The surface that this nanobody covers lies on a peptidase S24/S26A/S26B/S26C domain-containing protein from Robiginitomaculaceae. It combines strands bearing aliphatic and basic side chains, a loop with an aspartate and a leucine side by side, and a short helix. The binder lays CDR3 along the strands, while its other CDRs and framework meet the loop and the region around the helix.

Target: MRLLRVAGDSMLPTLSAGDYVLSIKTKPRSIRPGLIYIINHSDLGRIIKRVRSQQDSGTYMLCGDNPNSTPSAVIGPVSPERIIERAILAITKSGIRKL

Starting nanobody: EVQLVESGGGLVQPGGSLTLSCAASGFTVEIAIMAWYRQAPGKKRELVAYIRKSGSTGYMDSVKGRFTISRDNAKNSVYLQMNSLRAEDTAVYYCAKYARDIYPDSVGDTTYWGQGTLVTVSS

Predicted structure:
Amino acid sequence: MRLLRVAGDSMLPTLSAGDYVLSIKTKPRSIRPGLIYIINHSDLGRIIKRVRSQQDSGTYMLCGDNPNSTPSAVIGPVSPERIIERAILAITKSGIRKL
Amino acid sequence: EVQLVESGGGLVQPGGSLTLSCAASGFTVEIAIMAWYRQAPGKKRELVAYIRKSGSTGYMDSVKGRFTISRDNAKNSVYLQMNSLRAEDTAVYYCAKYARDIYPDSVGDTTYWGQGTLVTVSS
Repeated sequence: MRLLRVAGDSMLPTLSAGDYVLSIKTKPRSIRPGLIYIINHSDLGRIIKRVRSQQDSGTYMLCGDNPNSTPSAVIGPVSPERIIERAILAITKSGIRKL
Repeated sequence: EVQLVESGGGLVQPGGSLTLSCAASGFTVEIAIMAWYRQAPGKKRELVAYIRKSGSTGYMDSVKGRFTISRDNAKNSVYLQMNSLRAEDTAVYYCAKYARDIYPDSVGDTTYWGQGTLVTVSS
């Protein structure tokens, strides 16, 4: 379990830059579409995204909640081992919110 | 300081060609994902093409076979070769860089944008 500071605007309006998330370690079998995860991305480093879908290969397509953010095609499919944690709470100026 | 400076836009006839350039500073294009976007009047900005760190590329369907993204690591620049131009390609074209935040214990990515260069395809 750890506290991470959100950078950038890719998860707007769900998360703003300067918000914090509380995250827990993720097992590959627990990954579900619609939930928010921390990814160790090969090109982008440690990013936060929503899982959109699982492909037949077992890889996952990701998206930011901000429609102007990095498109899913640019992020590319990611393997389950790169999806390292689930963001479960947002800690914002307006309070704590379940994710 | 990250800077992206686009050039090469202009007026061109349908069926013509243009090469857009994006000169980058403050980072090395070789280690970044670089992209071209465009925004037509009254429309949302849309992804046109991208190039990954590996050199692999992708394109939106409507430009496949007509546009080519490339990079020149020695000149720290990215290019968009646009061939067989159509009226619907008229837009402001933006260079973009994707990068993560450098702070420890942070997560996320940031998109850096150039100023844009106007391409007008008209007879």

All structures and effects here are computed rather than measured, with outcomes drawn from comparing modelled interfaces. Each design mutates the template, meaning the best binder so far. Mutated residues always belong to the binder, and numbering runs sequentially along each chain instead of following an antibody scheme.

## Design 1: D101→N

D101, in CDR3, rests against target A7. In the presence of D101→N, predicted binding appears enhanced, and the mutation enters the template. N101 forms hydrogen bonds with the backbone of target L44 and R46, and the neighbouring R100 gains one to the backbone of target S42. Removing the charge may let this stretch settle closer to the target's main chain.

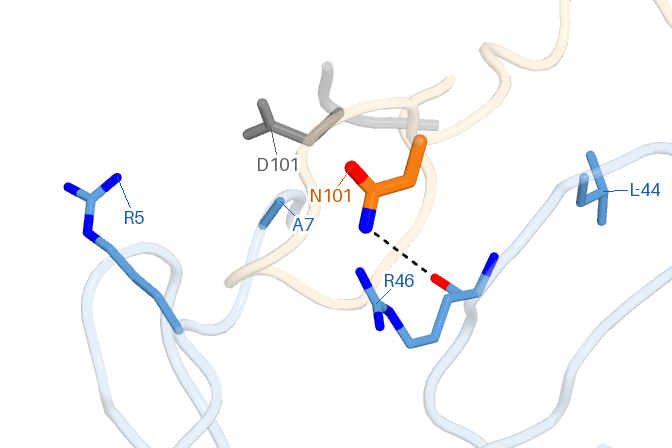
D101→N with target R5, A7, L44 and R46, showing the old side chain in gray, the new in orange and target residues in blue. Dashes in these pictures mark polar contacts in a single prediction; only those that persist from model to model count as bonds in the text.

## Design 2: D105→G

D105, further along CDR3, shares a main-chain hydrogen bond with target R5. With D105→G, modelled binding is essentially unchanged, and the template stands. Glycine preserves that bond, which needs no side chain, although binder S106 loses its contact with R5.

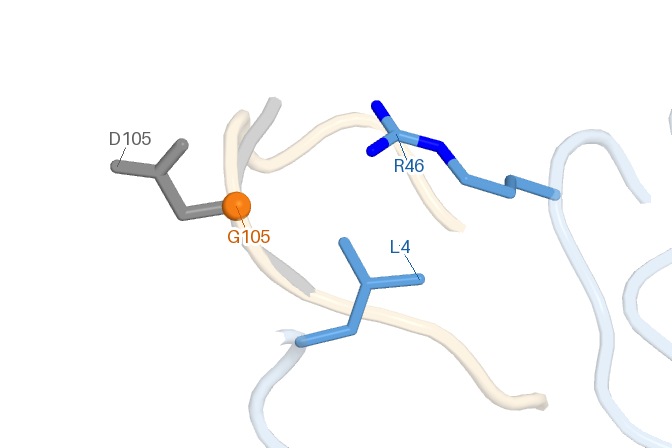
D105→G beside target L4 and R46.

## Design 3: A32→V

A32, in CDR1, has no lasting contact with the target. After A32→V, predicted affinity is improved, and valine is carried forward. V32 also stays clear of the target, but binder Y98 now reaches target L44, and R100 bonds to the backbone of target D43. The benefit seems indirect, perhaps arising from how the loops sit together.

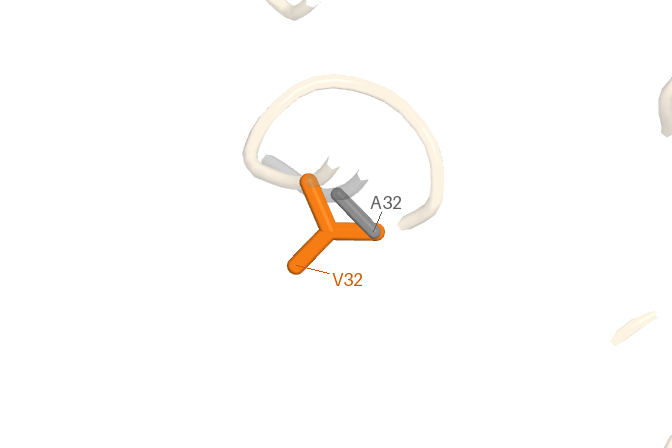
A32→V, with no target residue near enough to show.

## Design 4: R52→L

R52, in CDR2, forms a salt bridge with target D43 and hydrogen bonds to the helix backbone at A73 and V74. In the presence of R52→L, computed binding appears diminished, so arginine stays. Leucine simply leans on V74. Binder K53 takes over the salt bridge, but nothing replaces the bonds to the helix, a likely cause of the loss.

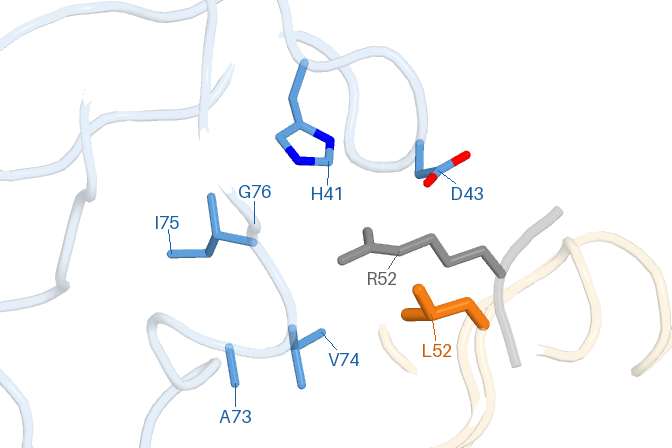
R52→L with target D43, A73 and V74.

## Design 5: D105→E

D105→E lengthens an acidic residue that holds target R5 through the main chain. Relative to the template, predicted binding stays about level, and the mutation is set aside. E105 makes the same bond, and its extra methylene apparently brings no new partner within reach.

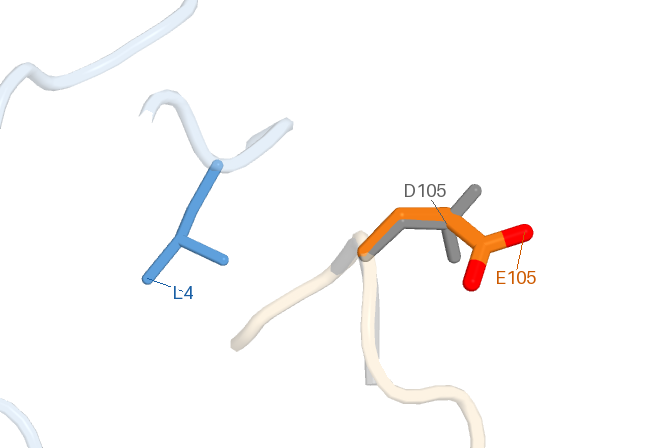
D105→E beside target L4.

## Design 6: V107→M

V107, in CDR3, nestles among target L4, I38, R46, I47 and I48, with main-chain bonds to R5 and A7. After V107→M, expected affinity is worsened, and valine remains. Methionine keeps both bonds and adds packing on target R5 and V21, but leaves I47. Its longer, flexible chain probably fits this largely hydrophobic patch less neatly.

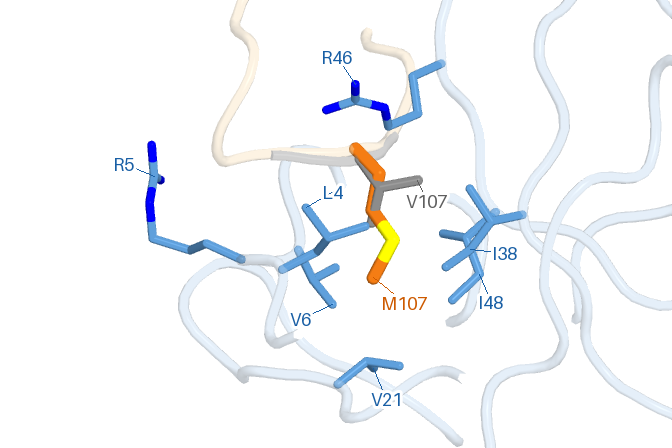
V107→M among target L4, V21, I38 and I48.

## Design 7: G108→I

G108, in CDR3, pairs its backbone with that of target R46. With G108→I present, modelled binding appears diminished, and glycine is retained. Isoleucine touches target A7 and gives up the R46 bond. Nearby, binder D109 gains bonds to target A7 and S10, while R100 slips off target L44 and G45. A branched side chain seems to displace the loop.

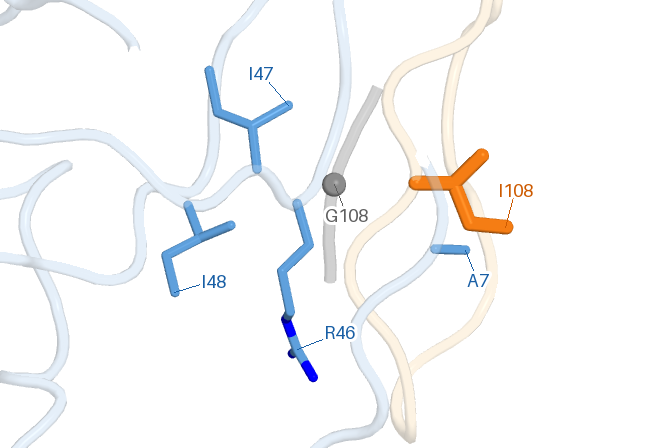
G108→I with target A7, R46, I47 and I48.

## Design 8: D105→Y

D105→Y puts an aromatic ring on the residue whose backbone meets target R5. Against the template, computed binding is much the same, so aspartate stays. Tyrosine keeps the bond and also lies against target L4, a contact that apparently adds little.

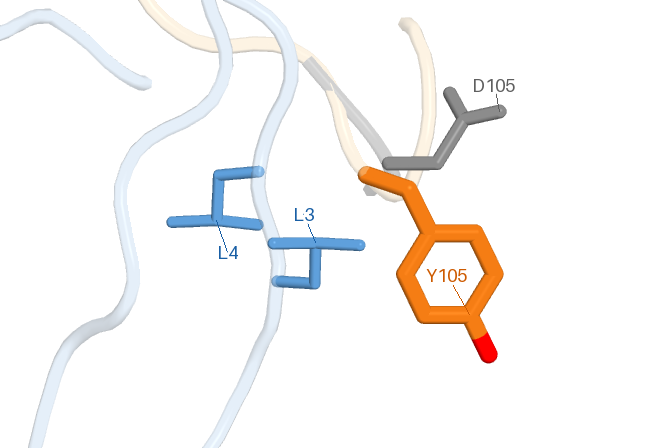
D105→Y beside target L3 and L4.

## Design 9: V107→W

V107→W replaces the valine seated on target L4, I38 and R46 to I48 with the largest side chain. Predicted affinity is worsened, and the mutation is dropped. Tryptophan extends to target N40 and I84 but loses I47, and binder D105 loses its bond to target R5. The indole may wedge CDR3 away from the strand.

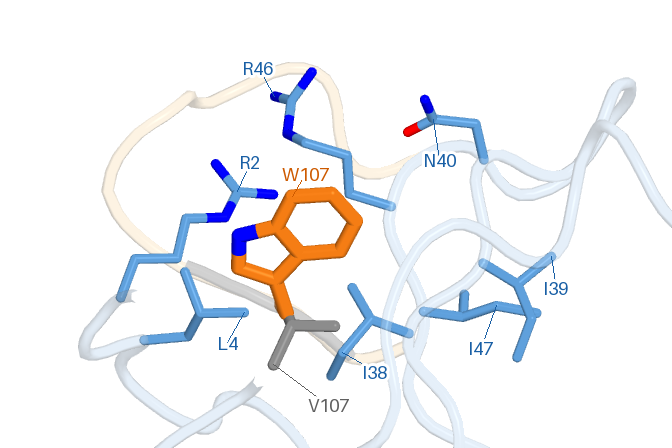
W107 and the original valine among target L4, I38, N40 and R46.

## Design 10: Y98→L

Y98, near the start of CDR3, touches target L44, T70 and V74. In the presence of Y98→L, predicted binding appears unaffected, and the template keeps tyrosine. Leucine retains only T70, suggesting that the ring's other contacts are dispensable.

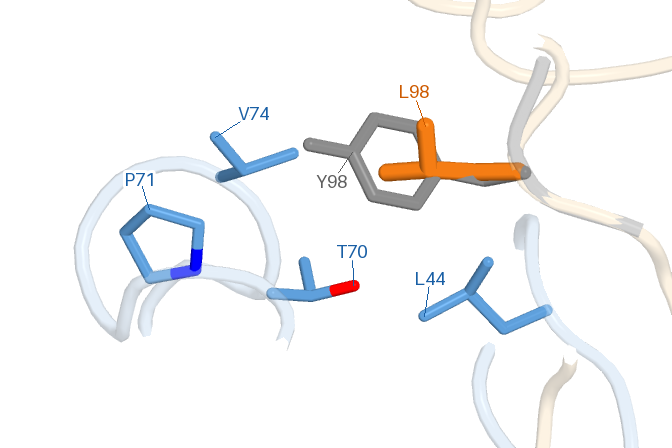
Y98→L with target L44, T70, P71 and V74.

## Design 11: Y98→F and V107→I

Y98→F removes the hydroxyl from the ring touching target L44, T70 and V74, while V107→I enlarges the valine on the hydrophobic strand patch. Relative to the template, modelled binding deteriorates, and neither is kept. F98 loses target L44, I107 loses I47, and binder R100 lets go of target S42 and G45. Crowding at 107 would match the methionine and tryptophan results, but either mutation could be responsible.

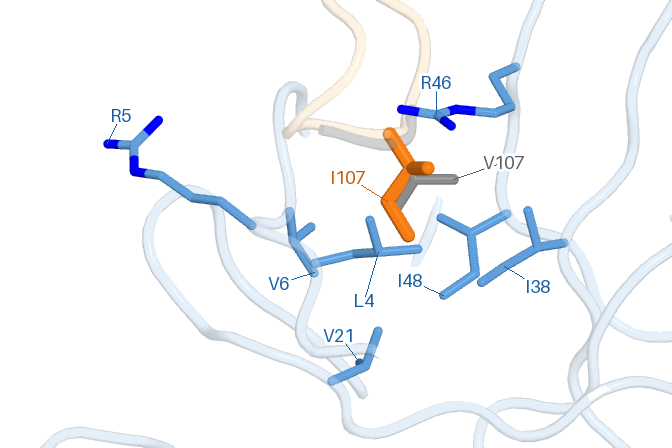
V107→I among target L4, I38, R46 and I48.

## Design 12: V107→P and D109→E

V107 occupies the strand patch, while D109, also in CDR3, touches target I47, pairs with K49 and hydrogen bonds to T70. After V107→P and D109→E, predicted affinity is improved, and both join the template.

Proline preserves valine's packing and the bond to target A7, though, lacking an amide hydrogen, it forfeits the bond to R5. E109 keeps the K49 salt bridge, touches target S10, and bonds to both the side chain and backbone of T70. Binder D105 gains a salt bridge with target R2, and S106 a bond to the R5 backbone. A stiffer loop and a longer acidic reach may both help, but their shares cannot be separated.

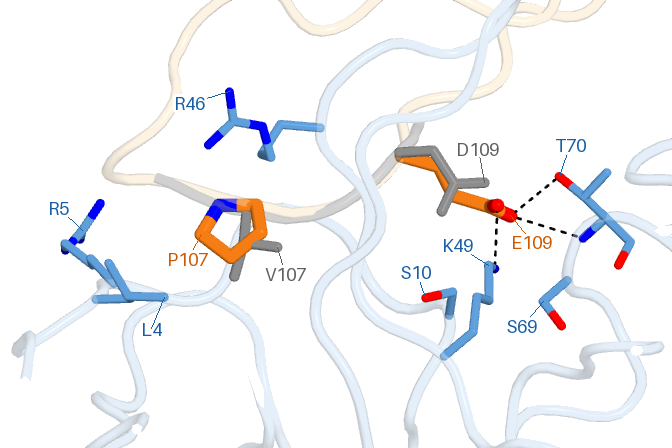
V107→P and D109→E with target L4, S10, R46, K49 and T70.

## Design 13: S106→N

S106, in CDR3, hydrogen bonds to the backbone of target R5. With S106→N present, computed binding appears unaffected, and serine remains. Asparagine only grazes R5 and A7, so the lost bond probably contributes little.

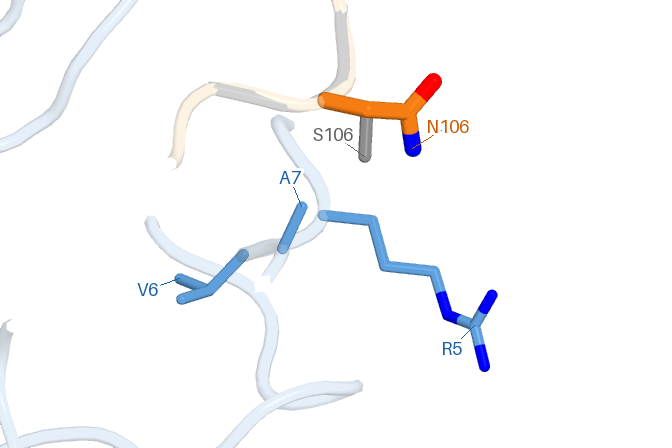
S106→N beside target R5, V6 and A7.

## Design 14: D105→G and E109→D

D105→G strips the side chain from the residue engaging target R2 and R5, and E109→D shortens the one engaging S10, K49 and T70. Relative to the template, predicted binding deteriorates sharply, and both are discarded. G105 loses its salt bridge and backbone bond. D109 holds K49 and the T70 side chain but misses the T70 backbone. Glycine was tolerated at 105 earlier, which casts suspicion on the shorter acid, although that template had no R2 salt bridge to lose.

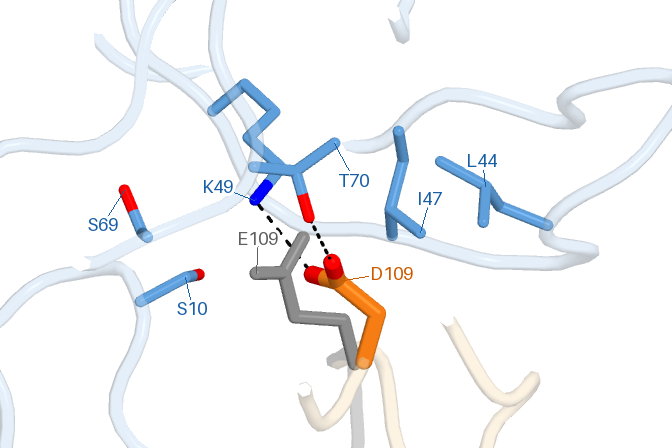
E109→D with target S10, I47, K49 and T70.

## Design 15: R52→I

R52→I replaces the arginine linking target D43 with the backbone of A73 and V74. Expected affinity is greatly worsened, and the template stands. Isoleucine merely brushes D43, and binder R100 and E109 also lose bonds to the target backbone. As with leucine, the likely problem is that a hydrocarbon cannot donate hydrogen bonds to the helix carbonyls.

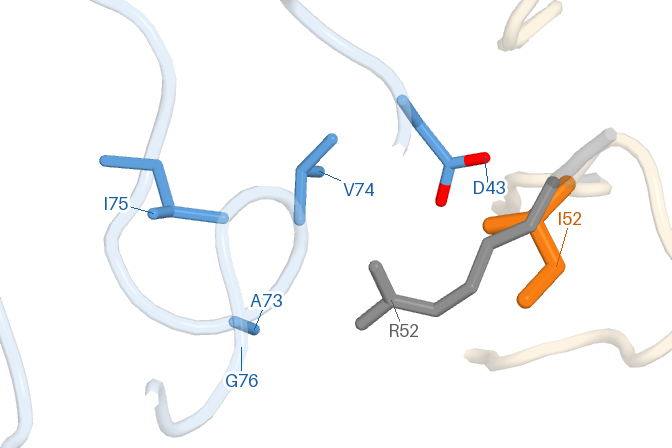
R52→I with target D43, A73 and V74.

## Design 16: M34→E

M34, in CDR1, makes no persistent target contact. In the presence of M34→E, modelled binding appears enhanced, and glutamate is adopted. E34 makes none either, but binder V32 now settles on target D43 and L44, while Y50, Y98 and N101 of the binder shed some contacts. A shift in CDR1 is plausible, though the contacts do not clearly explain the gain.

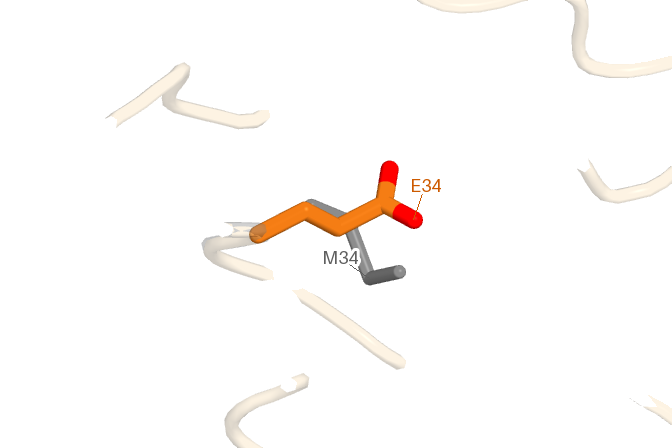
M34→E, with no target residue near enough to show.

## Design 17: R100→E and N101→P

R100 bonds to the backbone of target S42 and D43 and touches G45, while N101 bonds to that of L44 and R46. With R100→E and N101→P, predicted binding falls below the template's, and neither is retained. Those bonds give way to simple packing, E100 on L44 and P101 on R46. An acid near target D43 may be repelled, and proline cannot donate a backbone hydrogen bond; either could account for the decline.

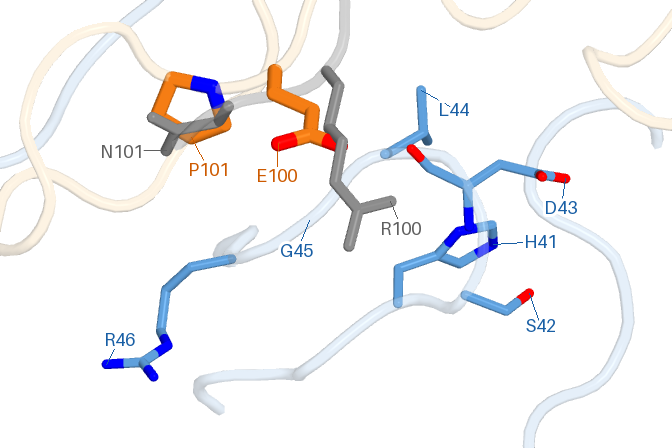
R100→E and N101→P along target H41 to R46.

## Design 18: N101→E and E109→D

N101 holds the backbone of target L44 and R46, and E109 now contacts L44, K49 and T70. After N101→E and E109→D, computed affinity is much worse, and the pair is rejected. E101 still bonds to both partners through its main chain, and D109 loses only L44. Such modest changes hardly explain the drop, although restoring a charge at 101 and shortening 109 each undo part of an earlier favorable step.

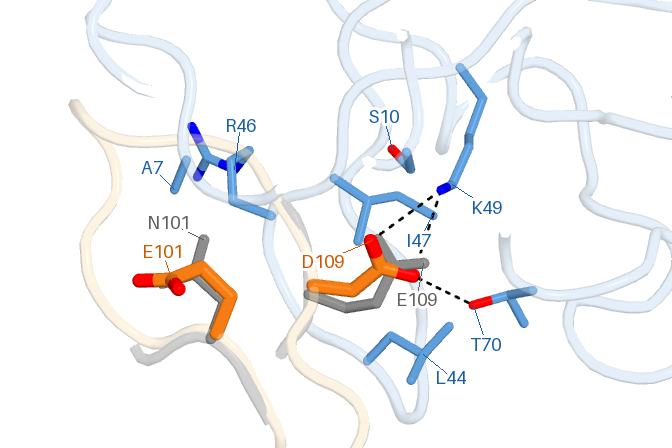
N101→E and E109→D with target L44, R46, K49 and T70.

## Design 19: R100→K

R100→K conserves the positive charge of the residue lying along target S42, D43 and G45. In its presence, predicted binding appears unaffected, and arginine stays. Lysine only skims the loop, which suggests that arginine's particular hydrogen bonds are not essential.

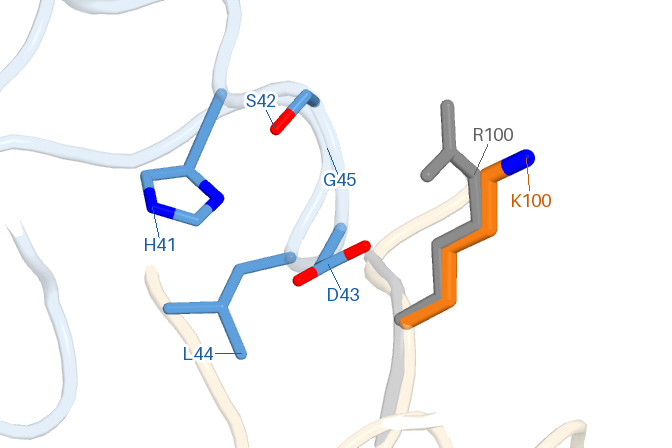
R100→K along target H41 to G45.

## The final binder and its target

The best binder is design 16, which carries A32→V, M34→E, D101→N, V107→P and D109→E. It is predicted to bind far better than the starting nanobody, and its interface is modelled with confidence.

Final nanobody: EVQLVESGGGLVQPGGSLTLSCAASGFTVEIVIEAWYRQAPGKKRELVAYIRKSGSTGYMDSVKGRFTISRDNAKNSVYLQMNSLRAEDTAVYYCAKYARNIYPDSPGETTYWGQGTLVTVSS

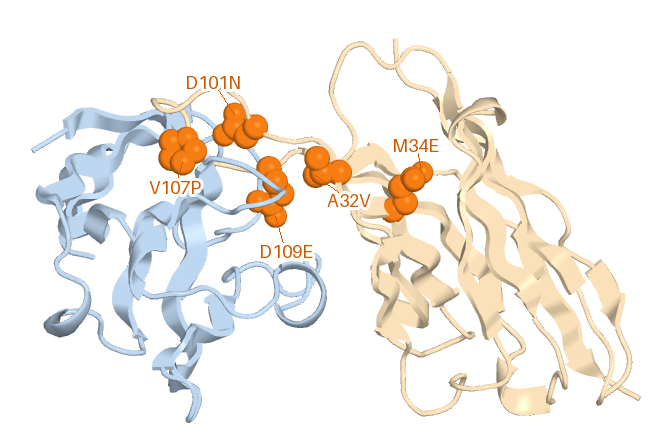
The final complex, with the target in pale blue, the binder in pale orange and side chains that differ from the start as orange spheres.

The predictions favor a binder that hydrogen bonds to the target's exposed backbone and covers its hydrophobic strand patch compactly. That means arginine at 52 facing the helix, neutral asparagine at 101, proline or valine at 107, and glycine at 108. Glutamate at 109, reaching target K49 and T70, seems preferable to aspartate, though it was only ever changed alongside another residue. Binder I33, Y37, L47 and Y50 supply untested packing around target P71 and V74, while V32 and E34 appear to help partly indirectly.

Positions 98, 105 and 106 tolerate the single mutations tried, and 100 accepts lysine. The models argue against aliphatic residues at 52, larger side chains at 107 or 108, and probably negative charge at 100 or 101.